Client: The target is a JAB domain-containing protein from the Terrabacteria group.

Target sequence: MQVLLPNKIAQKLMLALKKAGSREIGGILMGEHIADDVYRVKDLTIQNHGGTSASFVRTIQGIINPLKHFFRKTGYDFTRFNYLGEWHSHPDFATEPSYTDNKTMWEVVEDQQVGANFVILLIVRLNTIGELEGTTTVYLPGQQSFKCELIKE

Starting minibinder: MLPGETPEERRRRLFEVLLLAVMRITAAIRQGNRDPEGFLQELVDNARQLGPVTPEIVEELRGQVDDLLDMHPDNRMNRR

Folding the sequences together gives this model.
């Protein structure tokens, strides 16, 4: 599986990671199905809320509003344009998924009410010269996962 | 809050719980199950795990349920 990362999306990530410093950040990925096993990241969210009930509504708005905008903009063509998965940063350590990362992603893809065929996890960081690094992993039902090829466009 | 959980770990767990709830509701709507009060109750239940849920929060969550329903219009409304 190949995950295409457009320069515009990479720049958005780099800016967010610079602003966050050592703080872990993340969000959802929204993408386009290009061909068999080829997906392009079209947009992403940056989680800036949570941790209290007072910020709870803003956290939900930070999921629903971007999805609503993306679906409207892409003409509700859900087979081509849809939710792709999640991303988060590993500031100052390896971009390989942790045990907790894997467990979380399998809980999502194995949820029978969601009914997803797969979900993607993009883990990113800035290296010592300020360049974006990352890994992508696809998760499938039955506790399967595979490292994807992350391709900068 | 879980024992030994950092504020960042709690924020990420909150995000995952809410994302999962949104995805379940979205899937239900696409299958033709339009149950606004059931969807609202699911969001309220998740919010209560994090703290008090005021009537103002409930009404804002109701607005979010309406937005989810509007994202996936009824097939009868989309027939041309």
């Amino acid at each position: 599986m190949q995950v295409l990362l457009p320069n515009k999306i990479a720049q958005k990530l780099m800016l967010a990671l610079k602003k966050a410093g050592s703080r872990e950040i993340g969000g959802i990925l929204m993408g386009e199905h290009i061909a068999d096993d080829v997906y392009r990241v079209k947009d992403l969210t940056i989680q800036n809320h949570g941790g209290t009930s007072a910020s709870f509504v803003r956290t939900i708005q930070g999921i629903i509003n971007p999805l609503k905008h993306f679906f409207r903009k892409t003409g509700y063509d859900f087979t081509r344009f849809n939710y792709l998965g999640e991303w988060h940063s590993h500031p100052d350590f390896a971009t390989e998924p942790s045990y907790t990362d894997n467990k979380t992603m399998w809980e999502v893809v194995e949820d029978q009410q969601v009914g997803a065929n797969f979900v993607i996890l993009l883990i990113v960081r800035l290296n010592t010269i300020g360049e974006l690094e990352g890994t992508t992993t696809v998760y499938l039902p039955g506790q399967q996962s595979f490292k994807c090829e992350l391709i900068k466009e | 809050m879980l024992p030994g959980e950092t504020p960042e770990e709690r924020r990420r767990r909150l995000f995952e719980v809410l994302l999962l709830a949104v995805m379940r509701i979205t899937a239900a709507i696409r299958q033709g199950n339009r149950d606004p009060e059931g969807f609202l109750q699911e969001l309220v239940d998740n919010a209560r795990q994090l703290g008090p849920v005021t009537p103002e929060i409930v009404e804002e969550l109701r607005g979010q349920v309406d937005d989810l329903l509007d994202m996936h219009p009824d097939n009868r409304m989309n027939r041309r």

Consultant: Every structure and every effect on binding described here comes from computation, not experiment.

Client: What happens with Glu8Leu and Asn46Arg in the binder?

Consultant: Glu8 grazes target Glu24, and Asn46 rests on target Phe56. The variant is predicted to bind worse, so the start remains the incumbent, our best design so far. The new side chains pack on those same partners, but binder Arg12 loses its hydrogen bond to target His88, which may contribute.

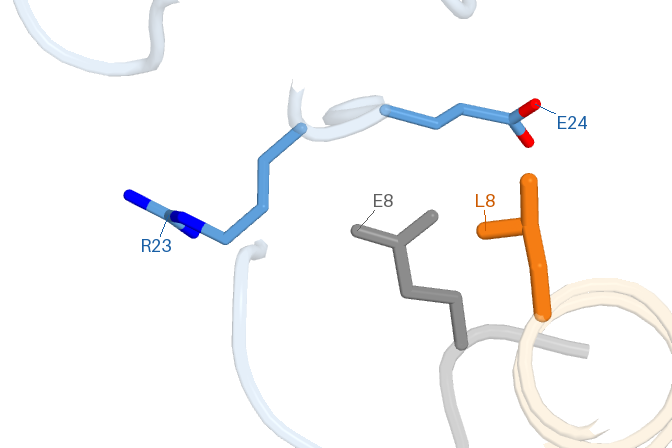
Glu8Leu near target Arg23 and Glu24, with the old side chain gray, the new one orange and target residues blue. The close-ups each come from a single predicted structure, whose polar contacts are dashed; some don't hold up in repeat predictions, and the text doesn't count them.

Client: And Arg12Pro with Ile57Trp?

Consultant: Arg12, in helix 1, forms salt bridges with target Glu24 and Asp101 besides that hydrogen bond. Ile57, in helix 3, touches target Ser53. This is a large predicted loss. The variant has no reliable pose to inspect. Proline could disrupt the helix as well as remove the charge, though the bulky tryptophan may share the blame.

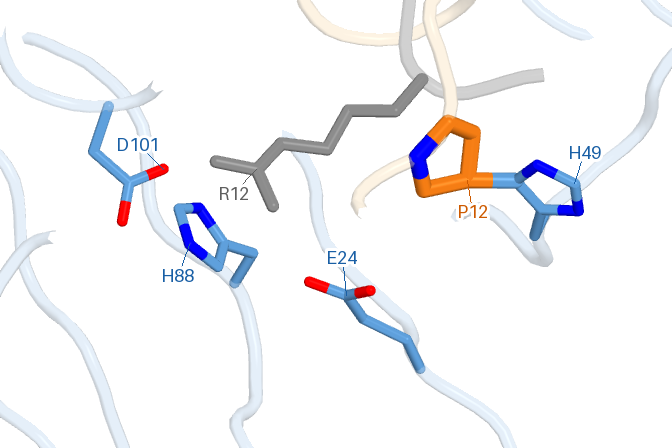
Arg12Pro with target Glu24, His49, His88 and Asp101.

Client: What about Phe15Ser and Leu20Arg, both in helix 1?

Consultant: Phe15 lies against target Gly27, Gln47 and Ile63, and Leu20 against target Val108 and Asp111. The variant is expected to be a much weaker binder. Ser15 hydrogen-bonds to target His49, and Arg20 pairs with target Glu107 while still touching Val108. These polar links probably cannot repay the lost hydrophobic packing.

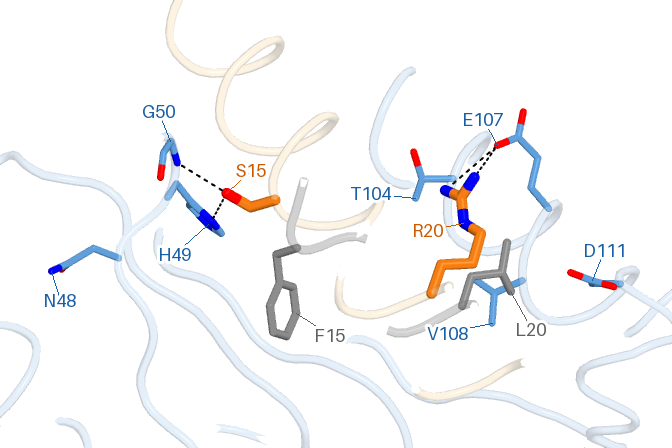
Phe15Ser and Leu20Arg with target His49, Glu107, Val108 and Asp111.

Client: How do Leu18Ala and Arg79Phe fare?

Consultant: Leu18, in helix 1, contacts target Phe56, Thr59 and Ile60, while Arg79, in the tail loop, has no stable partner. The pair gives a large predicted gain and is carried forward. Ala18 still meets target Phe56 and Thr59, Phe79 reaches target Val114 and Ala116, and binder Val17 now touches target Phe56. The ring may anchor the tail, and alanine may let the helix settle closer, but their contributions cannot be separated.

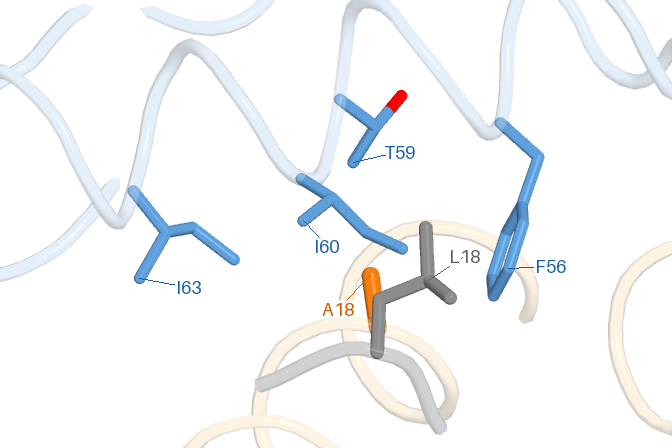
Leu18Ala with target Phe56, Thr59, Ile60 and Ile63.

Client: What do Ala27Glu and Asp67Glu do to that new incumbent?

Consultant: Ala27, in helix 1, touches target Val114, and Asp67, in helix 3, forms a salt bridge with target Lys68. This variant is predicted to bind better and becomes the incumbent. Glu27 spans target Gln113 and Val114, while Glu67 keeps the bridge and adds a backbone hydrogen bond to the same lysine. The longer side chains plausibly reach their partners more easily.

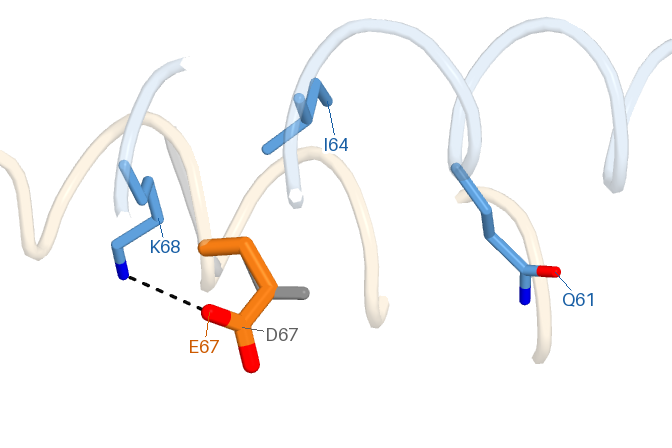
Asp67Glu with target Gln61, Ile64 and Lys68.

Client: And Asn78Phe with Arg80Gln, in the tail?

Consultant: Asn78 makes a backbone hydrogen bond to target Asn82. Arg80 bonds to the backbone of target Gly115 and leans on target Asn117. Predicted binding hardly changes, so the incumbent stays. The new phenylalanine keeps the backbone bond and adds packing on target Tyr83, Val114, Gly115 and Ala116, but Gln80 only brushes target Asn117. The two effects may cancel.

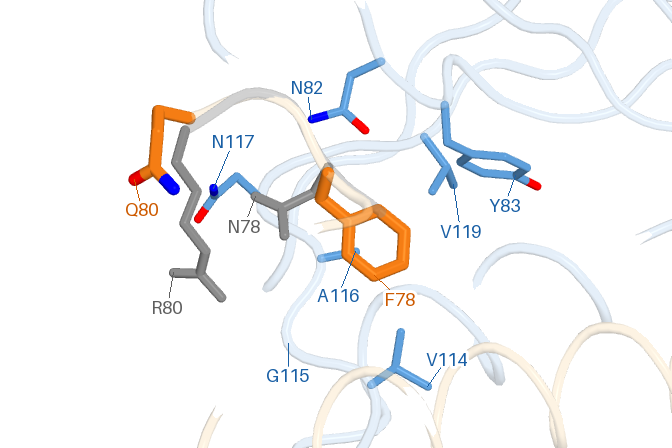
Asn78Phe and Arg80Gln with target Asn82, Tyr83 and Val114 through Asn117.

Client: What comes of Phe15Val and Phe79Ala?

Consultant: In the incumbent, Phe15 contacts target Gly27, Ile28, Gln47 and Ile63. Phe79 now occupies a different site, lined by target residues including His33, Tyr39, Phe81, Leu84 and Phe118. The substitutions are predicted to be very harmful. Val15 scarcely reaches target Gln47 and Thr59, and Ala79 has no lasting contact. Small side chains likely leave the rings' space unfilled, though the cost of each is unknown.

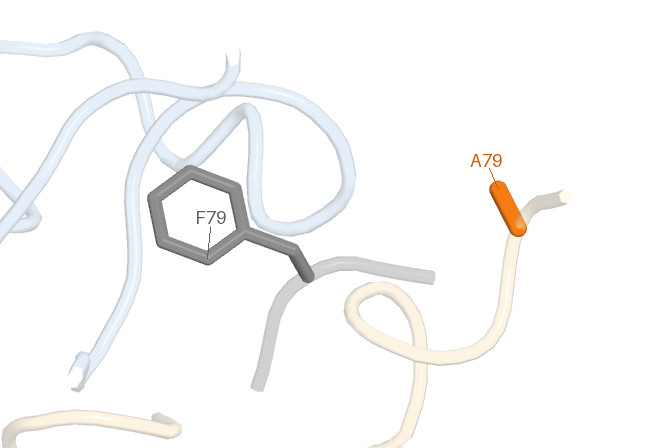
Phe79Ala, with the old binder laid onto the new pose and no target residue close enough to draw.

Client: How about Glu60Phe and His72Trp?

Consultant: Glu60, in helix 3, sits on target Val57, and His72, in the tail, on target Tyr76 and Phe78. The variant is predicted to bind far worse. Phe60 finds no new partner, Trp72 shifts to target Phe71, and binder Asp74 and Met77 lose their respective contacts with target Phe78 and Leu67. Tryptophan's bulk may dislodge the tail, although Phe60 could also matter.

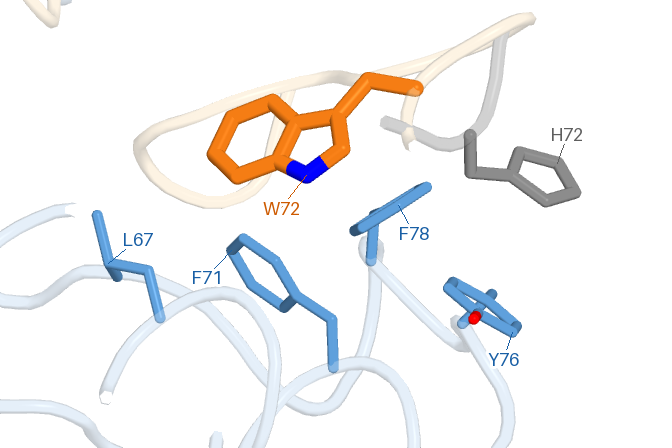
His72Trp with target Leu67, Phe71, Tyr76 and Phe78.

Client: And Gln64Val with Met71Leu?

Consultant: Gln64, in helix 3, contacts target Ile60, Gln61 and Ile64. Met71, just beyond that helix, touches target Lys68 and Phe71. The pair is predicted to be harmless, without displacing the incumbent. Of those target partners, Val64 keeps only Ile60 and Leu71 only Lys68. New contacts elsewhere, such as binder Leu43 on target Ile60, may compensate.

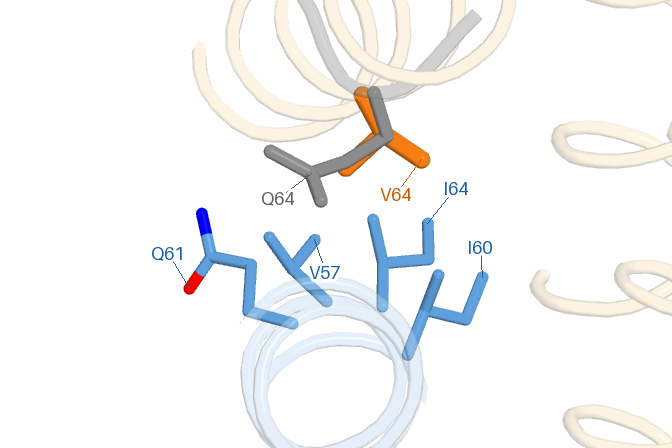
Gln64Val with target Val57, Ile60, Gln61 and Ile64.

Client: What if Gln64Val comes with Asn75Pro instead?

Consultant: Gln64 starts with the same partners, and Asn75, in the tail, lies against target Phe71 and Phe78. Expected binding is about the same, and neither substitution is kept. Val64 again holds target Ile60, while Pro75 only skims target Phe78. The lost contacts seem dispensable, and loops generally accept proline more readily than helices do.

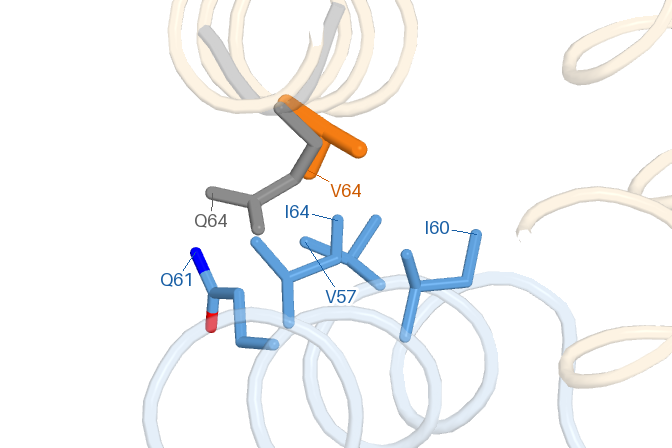
Gln64Val in this variant, with target Val57, Ile60, Gln61 and Ile64.

Client: What about Met23Val and Arg24Thr in helix 1?

Consultant: Met23 nestles among target Tyr83, Val108 and Val114. Arg24 forms a salt bridge with target Asp111 and a hydrogen bond with target Gln113. The result is a predicted loss. Val23 reaches only target Val114, and Thr24 touches target Gln113 with neither polar link. Both replacements are probably too short, and their beta-branching is also less suited to a helix.

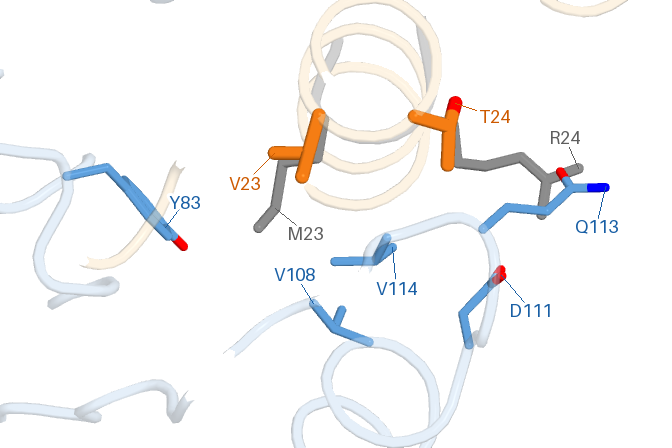
Met23Val and Arg24Thr with target Tyr83, Val108, Asp111, Gln113 and Val114.

Client: How do Arg76Gln and Arg80Lys compare?

Consultant: In the tail, Arg76 has a backbone hydrogen bond to target Asn82, and Arg80 engages target Gly115 and Asn117. The prediction is essentially a tie, so the incumbent stands. Gln76 rests on target Phe78, and Lys80 makes only glancing contact with target Asn117. Neither arginine appears essential.

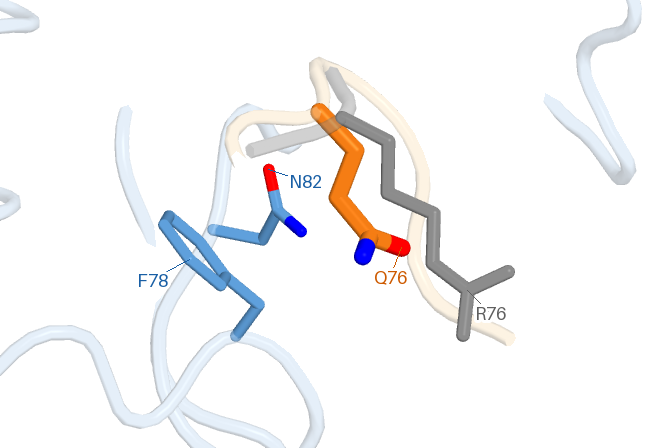
Arg76Gln with target Phe78 and Asn82.

Client: And Met77Leu with Arg80Gln?

Consultant: Met77 packs against target Leu67 and Tyr83, and Arg80 has the contacts just described. These substitutions are predicted to be harmless but are not adopted. Leu77 keeps target Leu67 and trades target Tyr83 for Phe71, while Gln80 again grazes target Asn117. One hydrophobic side chain apparently stands in for another.

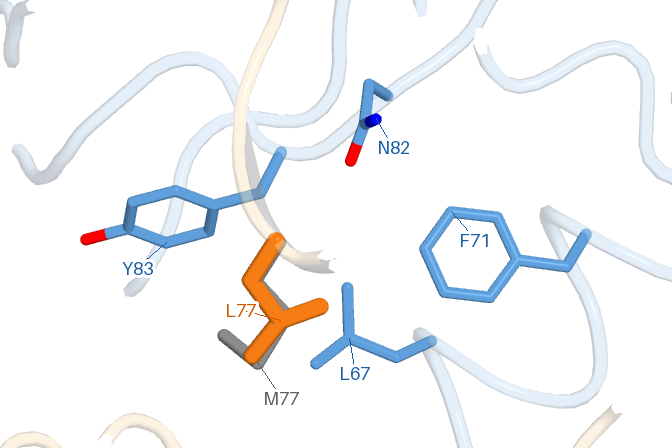
Met77Leu with target Leu67, Phe71, Asn82 and Tyr83.

Client: What do Met23Leu and Arg76Pro do?

Consultant: Met23 starts on target Tyr83, Val108 and Val114, and Arg76 has its backbone bond to target Asn82. There is no clear predicted gain or loss, so the incumbent remains. Leu23 retains target Tyr83 and Val114, and Pro76 lies on target Phe78. Leucine may preserve reach that valine lacked, though the valine variant also removed binder Arg24.

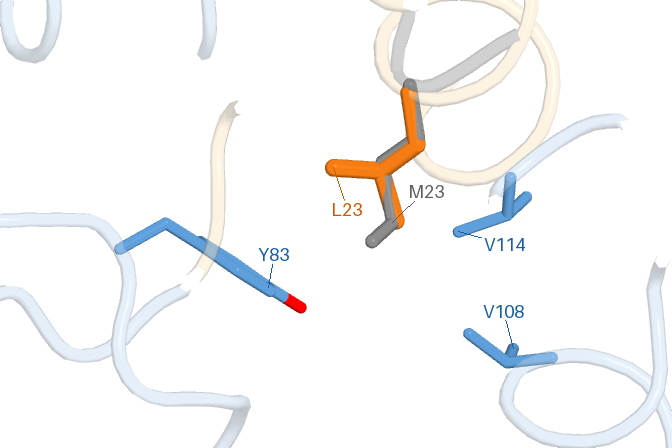
Met23Leu with target Tyr83, Val108 and Val114.

Client: How about Glu16Arg and Glu67Asp?

Consultant: Glu16, in helix 1, touches target Thr104 and sits near the like charge of target Glu86. Glu67 bridges to target Lys68. Predicted binding stays about level, and neither is kept. Arg16 retains target Thr104 without that repulsion, but Asp67 loses the bridge. A benefit may offset a cost, or both may matter little.

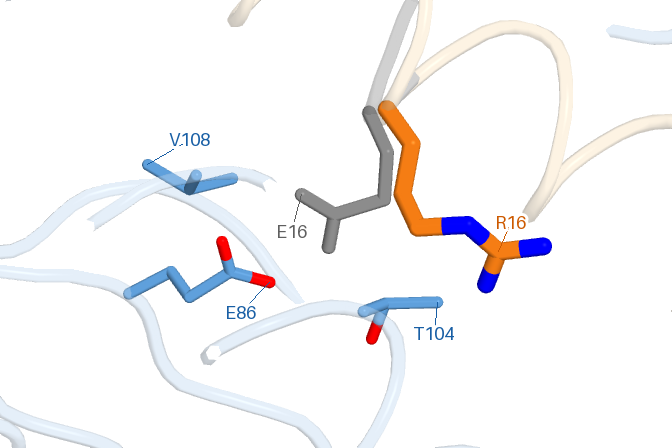
Glu16Arg with target Glu86, Thr104 and Val108.

Client: And Arg10Thr with Leu50Phe?

Consultant: Arg10, in helix 1, hardly reaches target Gly51. Leu50, in helix 2, contacts target Thr52, Ser53 and Phe56. This variant is expected to be a stronger binder and takes over as incumbent. Thr10 settles on target Gly51. Phe50 packs on target Thr52 and Phe56 and forms a backbone-to-backbone hydrogen bond with target Ser53, while binder Leu14 picks up target Ser55. Together the substitutions probably fit this stretch more snugly.

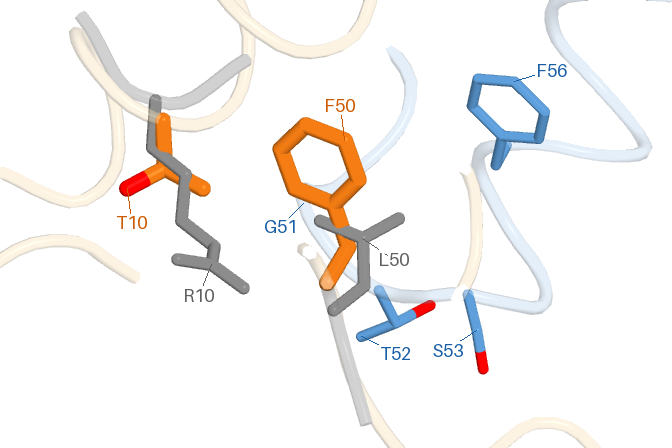
Leu50Phe and Arg10Thr with target Gly51, Thr52, Ser53 and Phe56.

Client: Which design is best overall?

Consultant: That incumbent, which is predicted to bind far better than the start and has a confidently modelled interface. It carries Arg10Thr, Leu18Ala, Ala27Glu, Leu50Phe, Asp67Glu and Arg79Phe.

Final sequence: MLPGETPEETRRRLFEVALLAVMRITEAIRQGNRDPEGFLQELVDNARQFGPVTPEIVEELRGQVDELLDMHPDNRMNFR

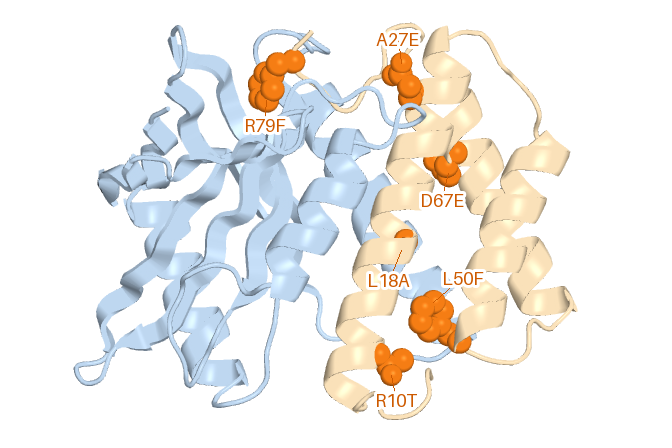
The final complex, with the target pale blue, the binder pale orange and side chains that differ from the start as orange spheres.

Client: So what does this target want from a binder?

Consultant: The predictions favor a hydrophobic face on helix 1 and an aromatic anchor in the tail, although paired substitutions make each position's role an inference. On the helix, that means Phe15 against target Gly27 and Ile28, a small Ala18 beside target Phe56, and methionine or leucine at 23 against target Tyr83 and Val114. In the tail, Phe79 fills the site around target Tyr39 and Phe118. Thr10 and Phe50 together suit the target stretch from Gly51 to Phe56.

Around that core, they favor Arg12 at target His88, Arg24 at target Asp111, and the pairing of Glu27 by target Gln113 with Glu67 at target Lys68. Binder positions 16, 64, 71, 75 through 78 and 80 tolerate the replacements tried. The predictions argue against shrinking Phe15 or Phe79, shortening 23 and 24 together, or placing proline at 12. They also disfavor bulky aromatics at 60 and 72 together, and Leu8 combined with Arg46.